The target was RelE, an addiction module toxin from Collinsella; the sequence used may be a single domain of it.

Target sequence: MTRLIFSDTFVDALADVQSERVYQRIITLVSYLEHMPEMGSPDVPEAARRRFGEGARKLVASPFDVLYLYDADRDEVHVDGLVHQRAL

The site combined the target's N-terminal strand with neighbouring helices, offering exposed backbone, hydrophobic side chains and several acidic residues. The binder was an 89-residue minibinder.

Starting design: SEKEVDEALEKIVKEKKVSFQLLALYIHYAFFPAFKKAKEEGKKAYEELSKISEEAKSKEEAVEKAKEYIKKEGRYKEFLEGAKKVLKQ

Structure prediction before any mutation:
């Protein structure tokens, strides 16, 4: 089972989510990464790739994107960002 | 009551099929409405719950320690109100 590592940046942003429904959506999508670490879209804007890494993937939980990196060698997912889609 | 906290946490873990790695996020979600008003307490609570998850040797140990944390903080009503919302969804 893939190890999930949550950055302080992600947790801080998650704490600011106002909608309980959106919060639950984010947690549900992130939980899928334990079994499907590559399910996220690689279609990440260049600004987000510069910020989170060239291999970054996203999970869409409107109005937010969850940004993460999968380290296949260690079988680890680093959930590094939660960014409002309008900020991209 | 302490019994209600134990039952609510066990129910969340069972019904949401919470893995060991997600326990802290689900418990944090149950506290979520209270923590919007006290953001520093919310961050501290998440950090403590995350440490419990990382240091526990089993899911059962993590759940027991999380129960003790919730009881020590004395915020039973806040936890139970959040837990009901999580379980409805």
């Amino acid at each position: 089972m893939t190890r999930l590592i949550f950055s302080d940046t992600f947790v801080d942003a998650l704490a600011d989510v106002q909608s309980e429904r959106v919060y639950q959506r984010i947690i549900t999508l992130v939980s899928y990464l334990e079994h499907m670490p590559e399910m996220g879209s690689p279609d990440v804007p260049e600004a987000a790739r510069r910020r989170f890494g060239e291999g970054a993937r996203k999970l869409v939980a409107s109005p937010f994107d969850v940004l993460y990196l999968y380290d296949a060698d260690r079988d680890e997912v680093h959930v590094d960002g939660l960014v409002h889609q309008r900020a991209l | 009551s302490e019994k209600e906290v134990d039952e609510a946490l066990e129910k969340i873990v069972k019904e949401k099929k919470v893995s060991f790695q997600l326990l802290a996020l689900y418990i944090h979600y149950a506290f979520f409405p209270a923590f919007k008003k006290a953001k520093e307490e919310g961050k501290k609570a998440y950090e403590e719950l995350s440490k419990i998850s990382e240091e526990a040797k089993s899911k059962e140990e993590a759940v027991e320690k999380a129960k003790e944390y919730i009881k020590k903080e004395g915020r039973y009503k806040e936890f139970l109100e959040g837990a009901k919302k999580v379980l409805k969804q």

At the start, binder helix 2 supplied most of the interface. Binder Q21 hydrogen-bonded to target E34 and the backbone of target T2 and L4, while binder L22, L25 and Y26 lay against target S31, F6 and I27, respectively. All structures and binding outcomes here were computed, not measured. Mutations always refer to the binder.

## Candidate 1

F20L/Y29Q was computed to bind much more tightly than the starting design. On helix 2, Y29 had spanned target E20, Y23, Q24 and I27 and hydrogen-bonded to the E20 backbone. The smaller glutamine kept only Y23 and Q24, while binder S19 and L22 gained contact with target M1 and L4. Position 20 had no steady contact either way. The helix may have settled better without the ring, but neither mutation was isolated. Both were carried forward.

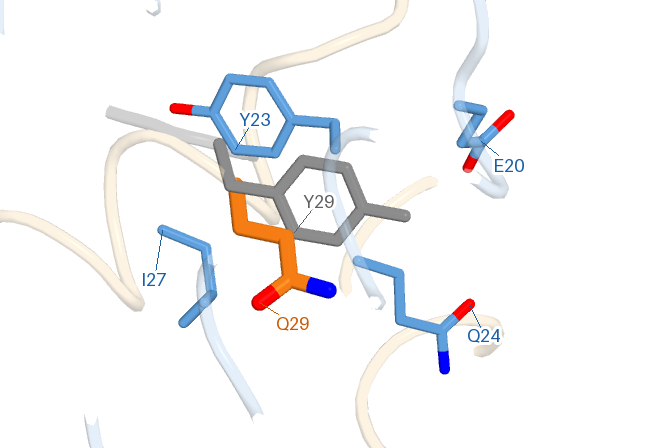
Y29Q, with the old side chain gray, the new one orange, and target E20, Y23, Q24 and I27 blue. Dashes in these pictures mark polar contacts in a single prediction; a bond that most other predictions lack is treated as absent in the text.

## Candidate 2

For Y46R/E81K, predicted binding moved sharply downward, and the pair was dropped. Position 46, on helix 3, rested on target V11 as either residue, and position 81, on helix 5, made no steady contact. Binder Q21 lost its hydrogen bonds to the target backbone, a plausible cost that the local contacts did not explain.

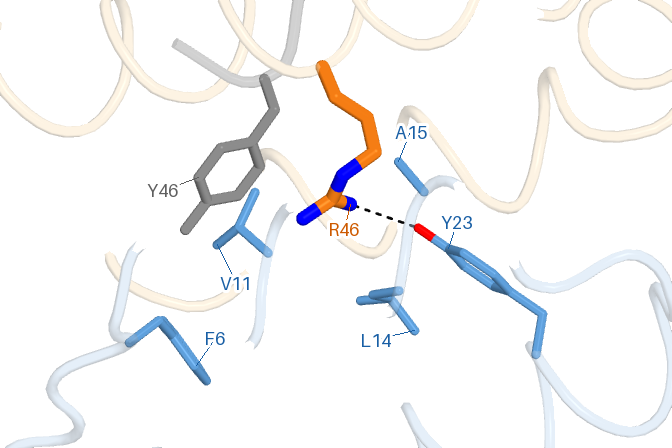
Y46R with target F6, V11, L14, A15 and Y23.

## Candidate 3

Under L22I/L25F/F32Y, the modelled interface became far weaker. These helix 2 residues had covered target L4, F6, Y23 and I27, among others, and the variant could not be placed reliably. Altered branching and added bulk may have spoiled the fit. The running best stayed unchanged.

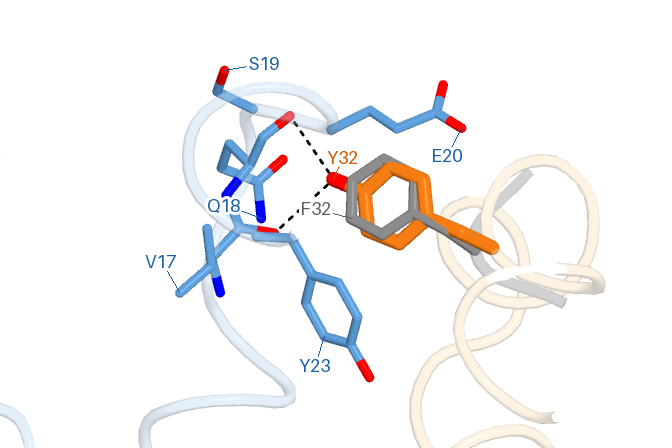
F32Y with target V17, Q18, S19, E20 and Y23.

## Candidate 4

F32L/Y46R/S53T came out far ahead of the running best in the prediction. The binder shifted, and position 32 left target S19, E20 and Y23 for V11, a natural partner for leucine. Position 46 left V11 to form salt bridges with target D8 and D12 and a hydrogen bond to the D8 backbone. Position 53, on helix 3, still had no steady contact. Binder L25 gained target F10 and L14.

Y46R had formed no such bridges in candidate 2, so its value probably depended on the new pose. All three mutations joined the running best.

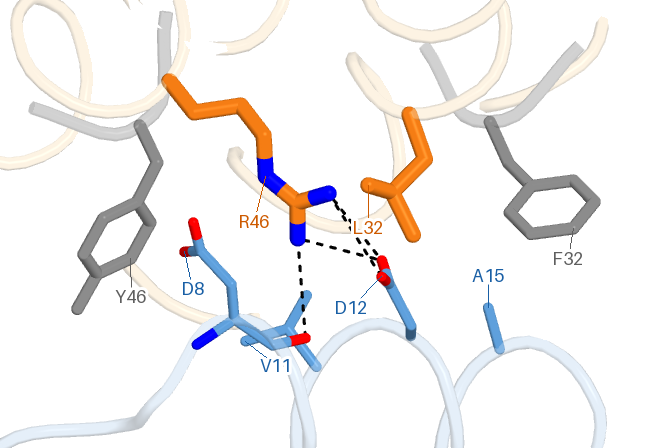
F32L/Y46R with target D8, V11, D12 and A15, the old binder overlaid on the new pose.

## Candidate 5

According to the structural model, Q21R/H28P decreased binding. Of the glutamine's hydrogen bonds, arginine kept only that to the target L4 backbone. Position 28 went from resting on target V11 to grazing Y23 as the pose moved. Proline, lacking a backbone NH, may also have disturbed helix 2. Neither mutation was kept.

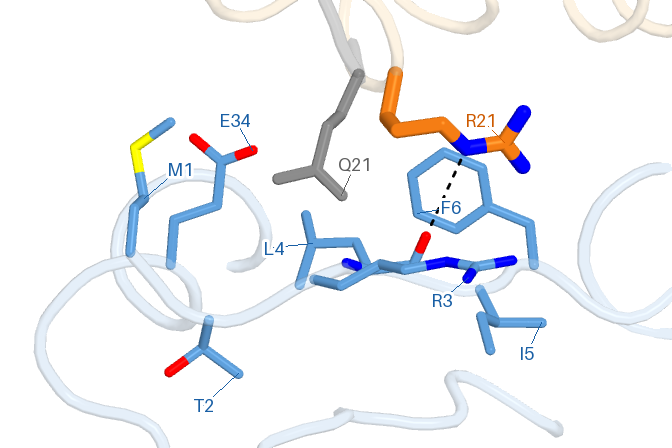
Q21R with target M1 through F6 and E34.

## Candidate 6

Computed binding for L25F/E54R/Q89Y was much weaker, so the set was discarded. F25 met the same target F6, F10 and L14 as leucine had. Reversing the charge at position 54, on helix 3, removed a salt bridge with target R3. At the binder's C-terminus, Q89 had engaged target E20, Y23 and Q24, whereas tyrosine only brushed E20. These possible costs could not be separated.

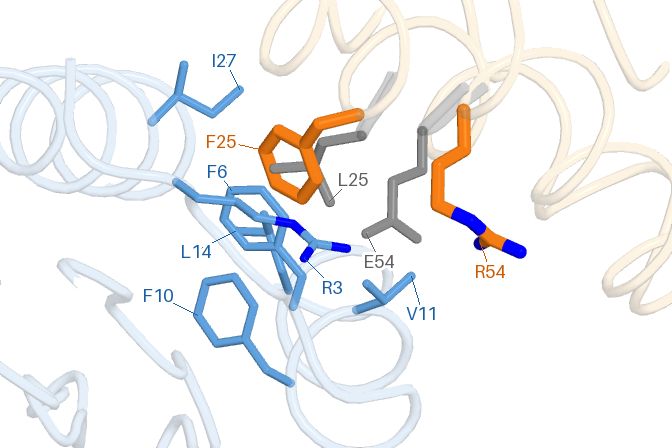
L25F/E54R with target R3, F6, F10 and L14.

## Candidate 7

With Q21L/Q89L, predicted binding fell steeply, and no dependable pose emerged. The glutamines had held opposite ends of the site, at the target strand and around target Y23. Leucine's side chain cannot hydrogen-bond, so the strand attachment was a likely casualty. The running best stood.

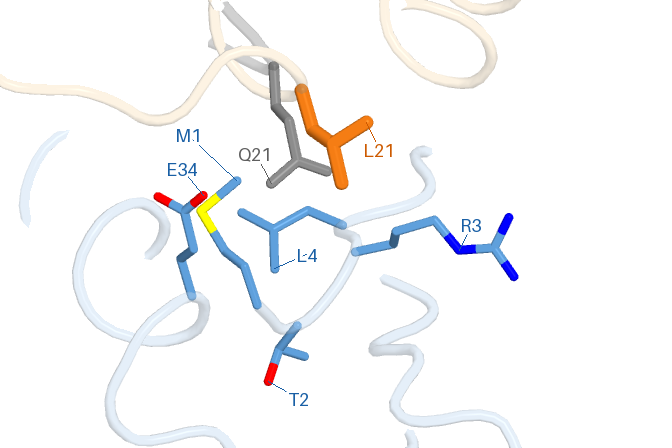
Q21L with target T2, R3, L4 and E34.

## Candidate 8

Under E54I/Q89M, the predicted interface became neither appreciably stronger nor weaker. Isoleucine gave up the salt bridge and only skimmed target R3, suggesting that this bridge was dispensable. Methionine, long and flexible like glutamine, preserved the packing against target E20 and Y23, and its backbone still bonded to target Q24. The pair was not adopted.

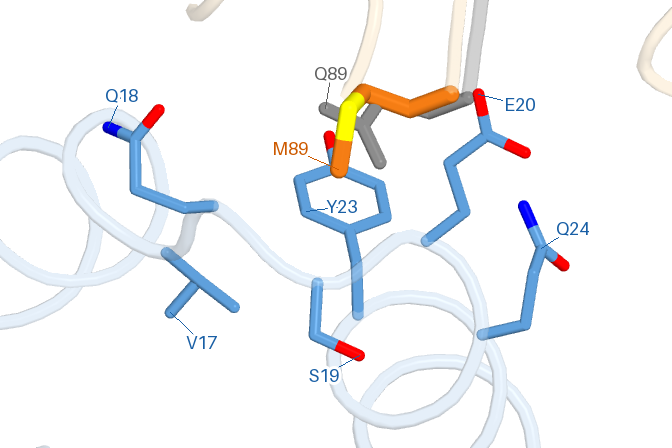
Q89M with target E20, Y23 and Q24.

## Candidate 9

L22F/R46K/K88F was predicted to finish far behind the running best and was dropped. Position 22 expanded from target S31 onto L4, F6, I27, V30 and E34. On helix 5, F88 covered target S19, E20 and Y23, where lysine had hardly reached E20. However, K46 lost target D12 and the bond to the D8 backbone, and binder L25 lost target F10. The added aromatic contact apparently did not compensate.

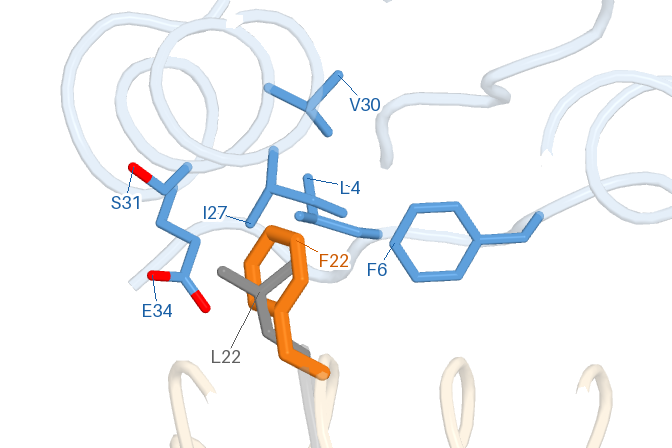
L22F with target L4, F6, I27, V30, S31 and E34.

## Candidate 10

In the model, K16N/S19E/E54G greatly decreased binding and left the binder's placement uncertain. Binder loop residue S19 had hydrogen-bonded to target E34, which a glutamate might repel. K16 had only grazed target Q24, while glycine removed the side chain that paired with target R3 and may have loosened helix 3. None was retained.

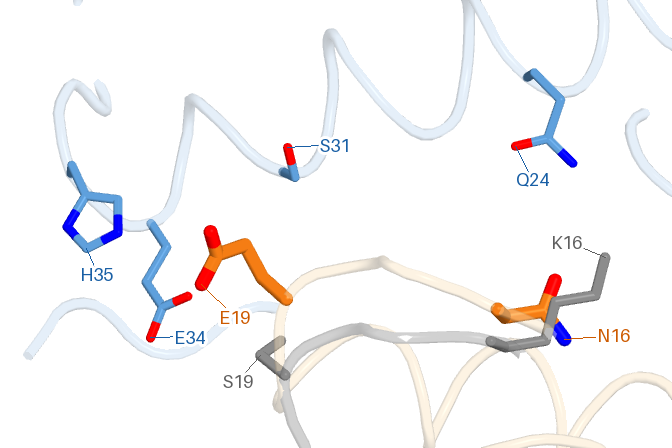
S19E/K16N with target Q24, S31, E34 and H35.

## Candidate 11

Q21L/Q29R was computed to bind far more weakly and was set aside. L21 lost the glutamine's hydrogen bonds and scarcely reached target L4 and F6. Q29 had by now been bonding to target Y23 and the V11 backbone. In a shifted pose, arginine instead bonded to the target A15 and V17 backbone and paired with E20. Binder H28 and L32 both left target V11, so the new polar contacts seemed to come at the expense of packing.

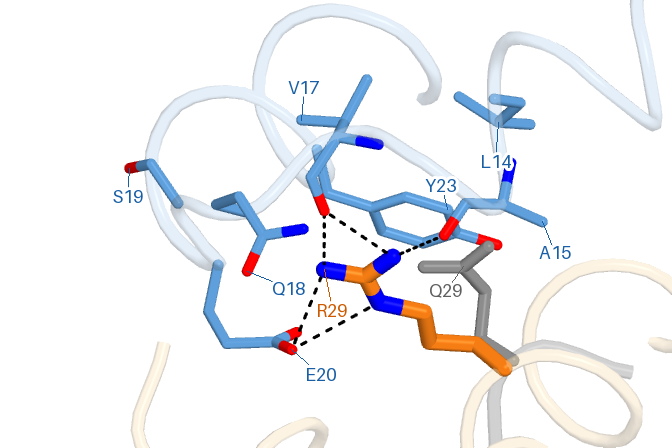
Q29R with target A15, V17, E20 and Y23, the old binder overlaid on the new pose.

## Candidate 12

For Q21M/L25W, the direction of predicted binding was strongly downward, with no trustworthy pose. Methionine lacks the amide that had bonded to the target strand, and tryptophan may have been too large for leucine's place against target F6, F10 and L14. Neither was carried forward.

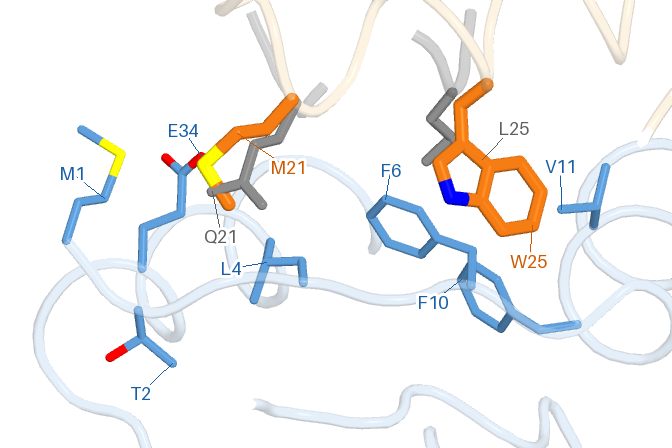
L25W/Q21M with target T2, L4, F6, F10 and E34, the variant overlaid on the earlier pose.

## Candidate 13

Under S19K/L25F/Q89R, the interface was expected to become much weaker. The original residues had touched target E34, the patch around F10 and the region around Y23, respectively. Although the new positive charges might have suited target E34 and E20, the model found no convincing arrangement, leaving no contacts to explain the result. The running best remained.

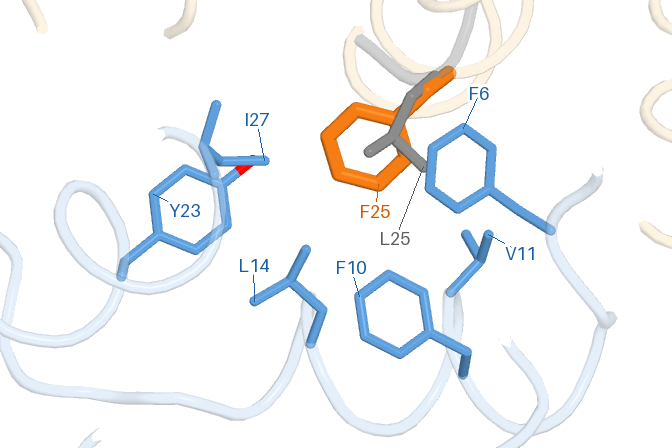
L25F with target F6, F10, V11 and L14.

## Candidate 14

Q21T/R46K came out far behind the running best in predicted binding and was not kept. Threonine leaned on target F6 but made none of glutamine's hydrogen bonds, probably for lack of reach. Lysine kept the salt bridge to target D12 and lost D8. Its compact amine seemed less able than arginine's broad guanidinium group to span both aspartates.

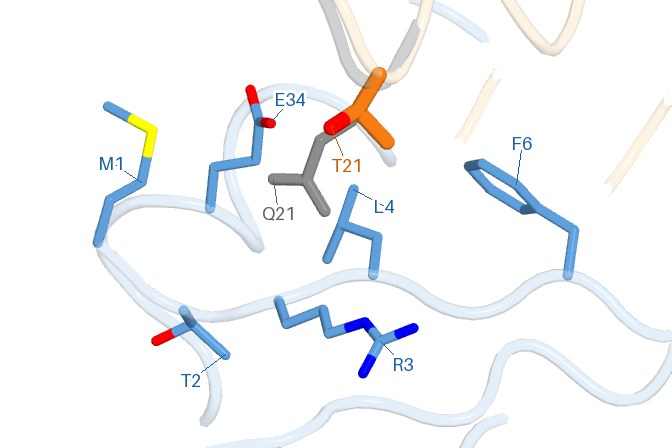
Q21T with target T2, L4, F6 and E34.

## Candidate 15

According to the model, E15K/Q21R/E54F reduced binding. R21 still lay against target R3 and L4, but lost the hydrogen bonds and brought a like charge near R3, both plausible penalties. F54 exchanged the R3 salt bridge for contact with target F6. Position 15, on helix 1, had no lasting contact in either form. The set was dropped.

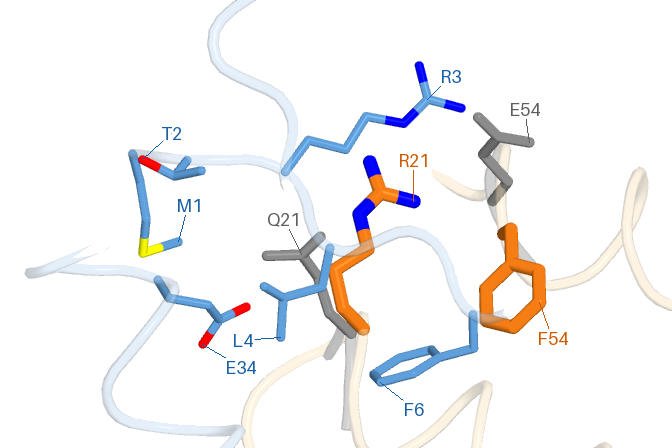
Q21R/E54F with target R3, L4, F6 and E34.

## Candidate 16

The computation for H28F/L32H/Q89Y gave much weaker binding. F28 stayed on target V11, but H32 left it for target D12 and A15, hydrogen-bonding to D12. Y89 kept glutamine's contacts and added a bond to the target Q18 backbone. Meanwhile, binder R46 lost its bond to the target D8 backbone and binder Y26 left target Y23. The contacts did not clearly explain so large a decline, and nothing was adopted.

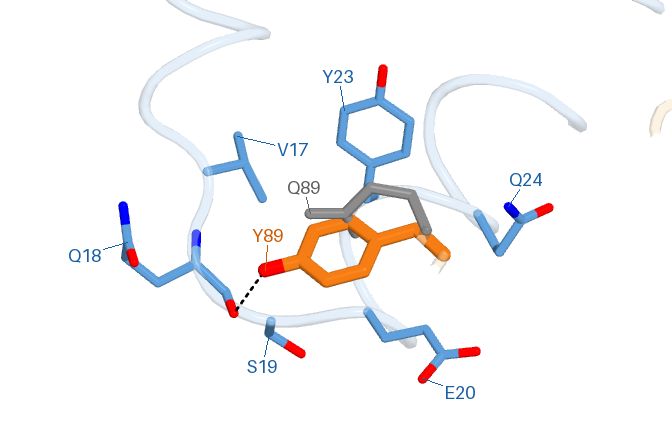
Q89Y with target Q18, E20, Y23 and Q24.

## Candidate 17

With R46K/E54K, predicted binding dropped sharply, and the pair was discarded. K46 no longer held target D8 or D12, and K54 traded the target R3 salt bridge for a glancing touch on D8. The binder moved, and its Q21 lost the bonds to the target backbone, suggesting that changes on helix 3 could unseat helix 2.

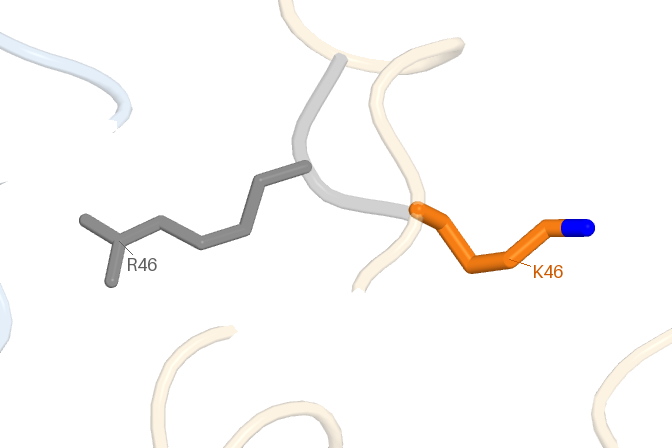
R46K, the old binder overlaid on the new pose, with no target residue near enough to draw.

## Candidate 18

Q29I/R46N/E54Q was predicted to trail the running best, which stayed in place. Isoleucine touched target L14 and Y23 but could not reproduce glutamine's hydrogen bonds. The neutral N46 and Q54 gave up their salt bridges, making only faint contact around target D8 and R3, respectively. The combined loss of polar interactions was a likely cause.

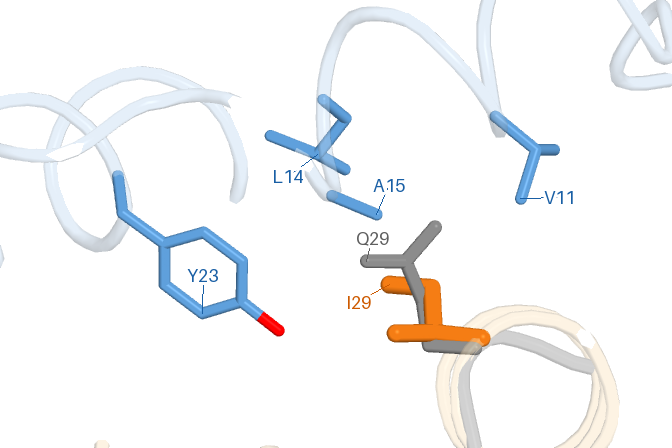
Q29I with target V11, L14, A15 and Y23.

## Candidate 19

The model indicated that S19Y/Y26W/R46K greatly decreased binding, and it yielded no reliable pose. Binder S19 had bonded to target E34, and Y26 had lain on target Y23 and I27 while bonding to Q24. Bulkier residues may have crowded these spots, and lysine may again have loosened the hold on target D8 and D12. None was kept.

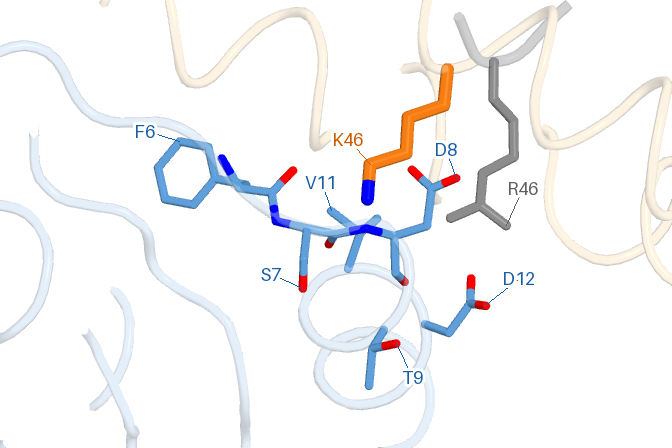
R46K with target D8, V11 and D12, the variant overlaid on the earlier pose.

## Final design

The overall best was candidate 4, carrying F20L/Y29Q/F32L/Y46R/S53T. It was predicted to bind far better than the start, with a confidently modelled interface.

Final sequence: SEKEVDEALEKIVKEKKVSLQLLALYIHQAFLPAFKKAKEEGKKAREELSKITEEAKSKEEAVEKAKEYIKKEGRYKEFLEGAKKVLKQ

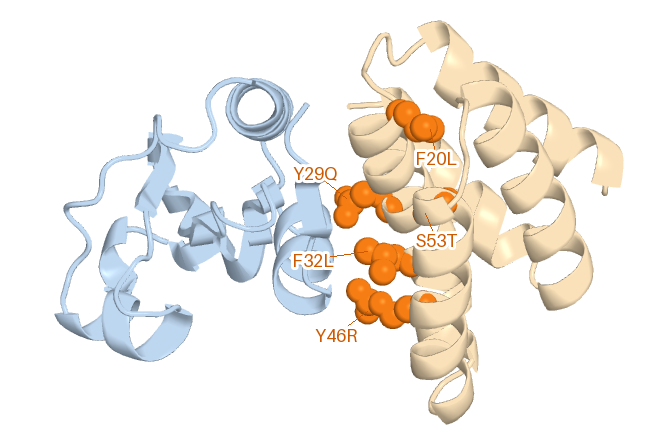
The final complex, with the target pale blue, the binder pale orange and side chains that differ from the start as orange spheres.

## What the predictions favored

Because mutations always came in groups, the preferences at single positions are inferences. The predictions favored a hydrophobic centre on binder helix 2, with L25 against target F6, F10 and L14, and H28 and L32 against target V11. Beside it, binder Y26 covered target Y23 and I27, and binder L22 met target S31.

Around that centre, they favored glutamine at binder position 21 for the target strand backbone and E34, a small serine at 19 for E34, glutamine at 29 for the target V11 backbone and Y23, and arginine at 46 to span target D8 and D12. Binder positions 54 and 89 looked more tolerant, accepting isoleucine and methionine together.

The predictions argued against replacing binder Q21 or S19, substituting lysine or asparagine for R46, or putting an aromatic ring at 25. Extra contacts elsewhere did not rescue candidates that disturbed this arrangement.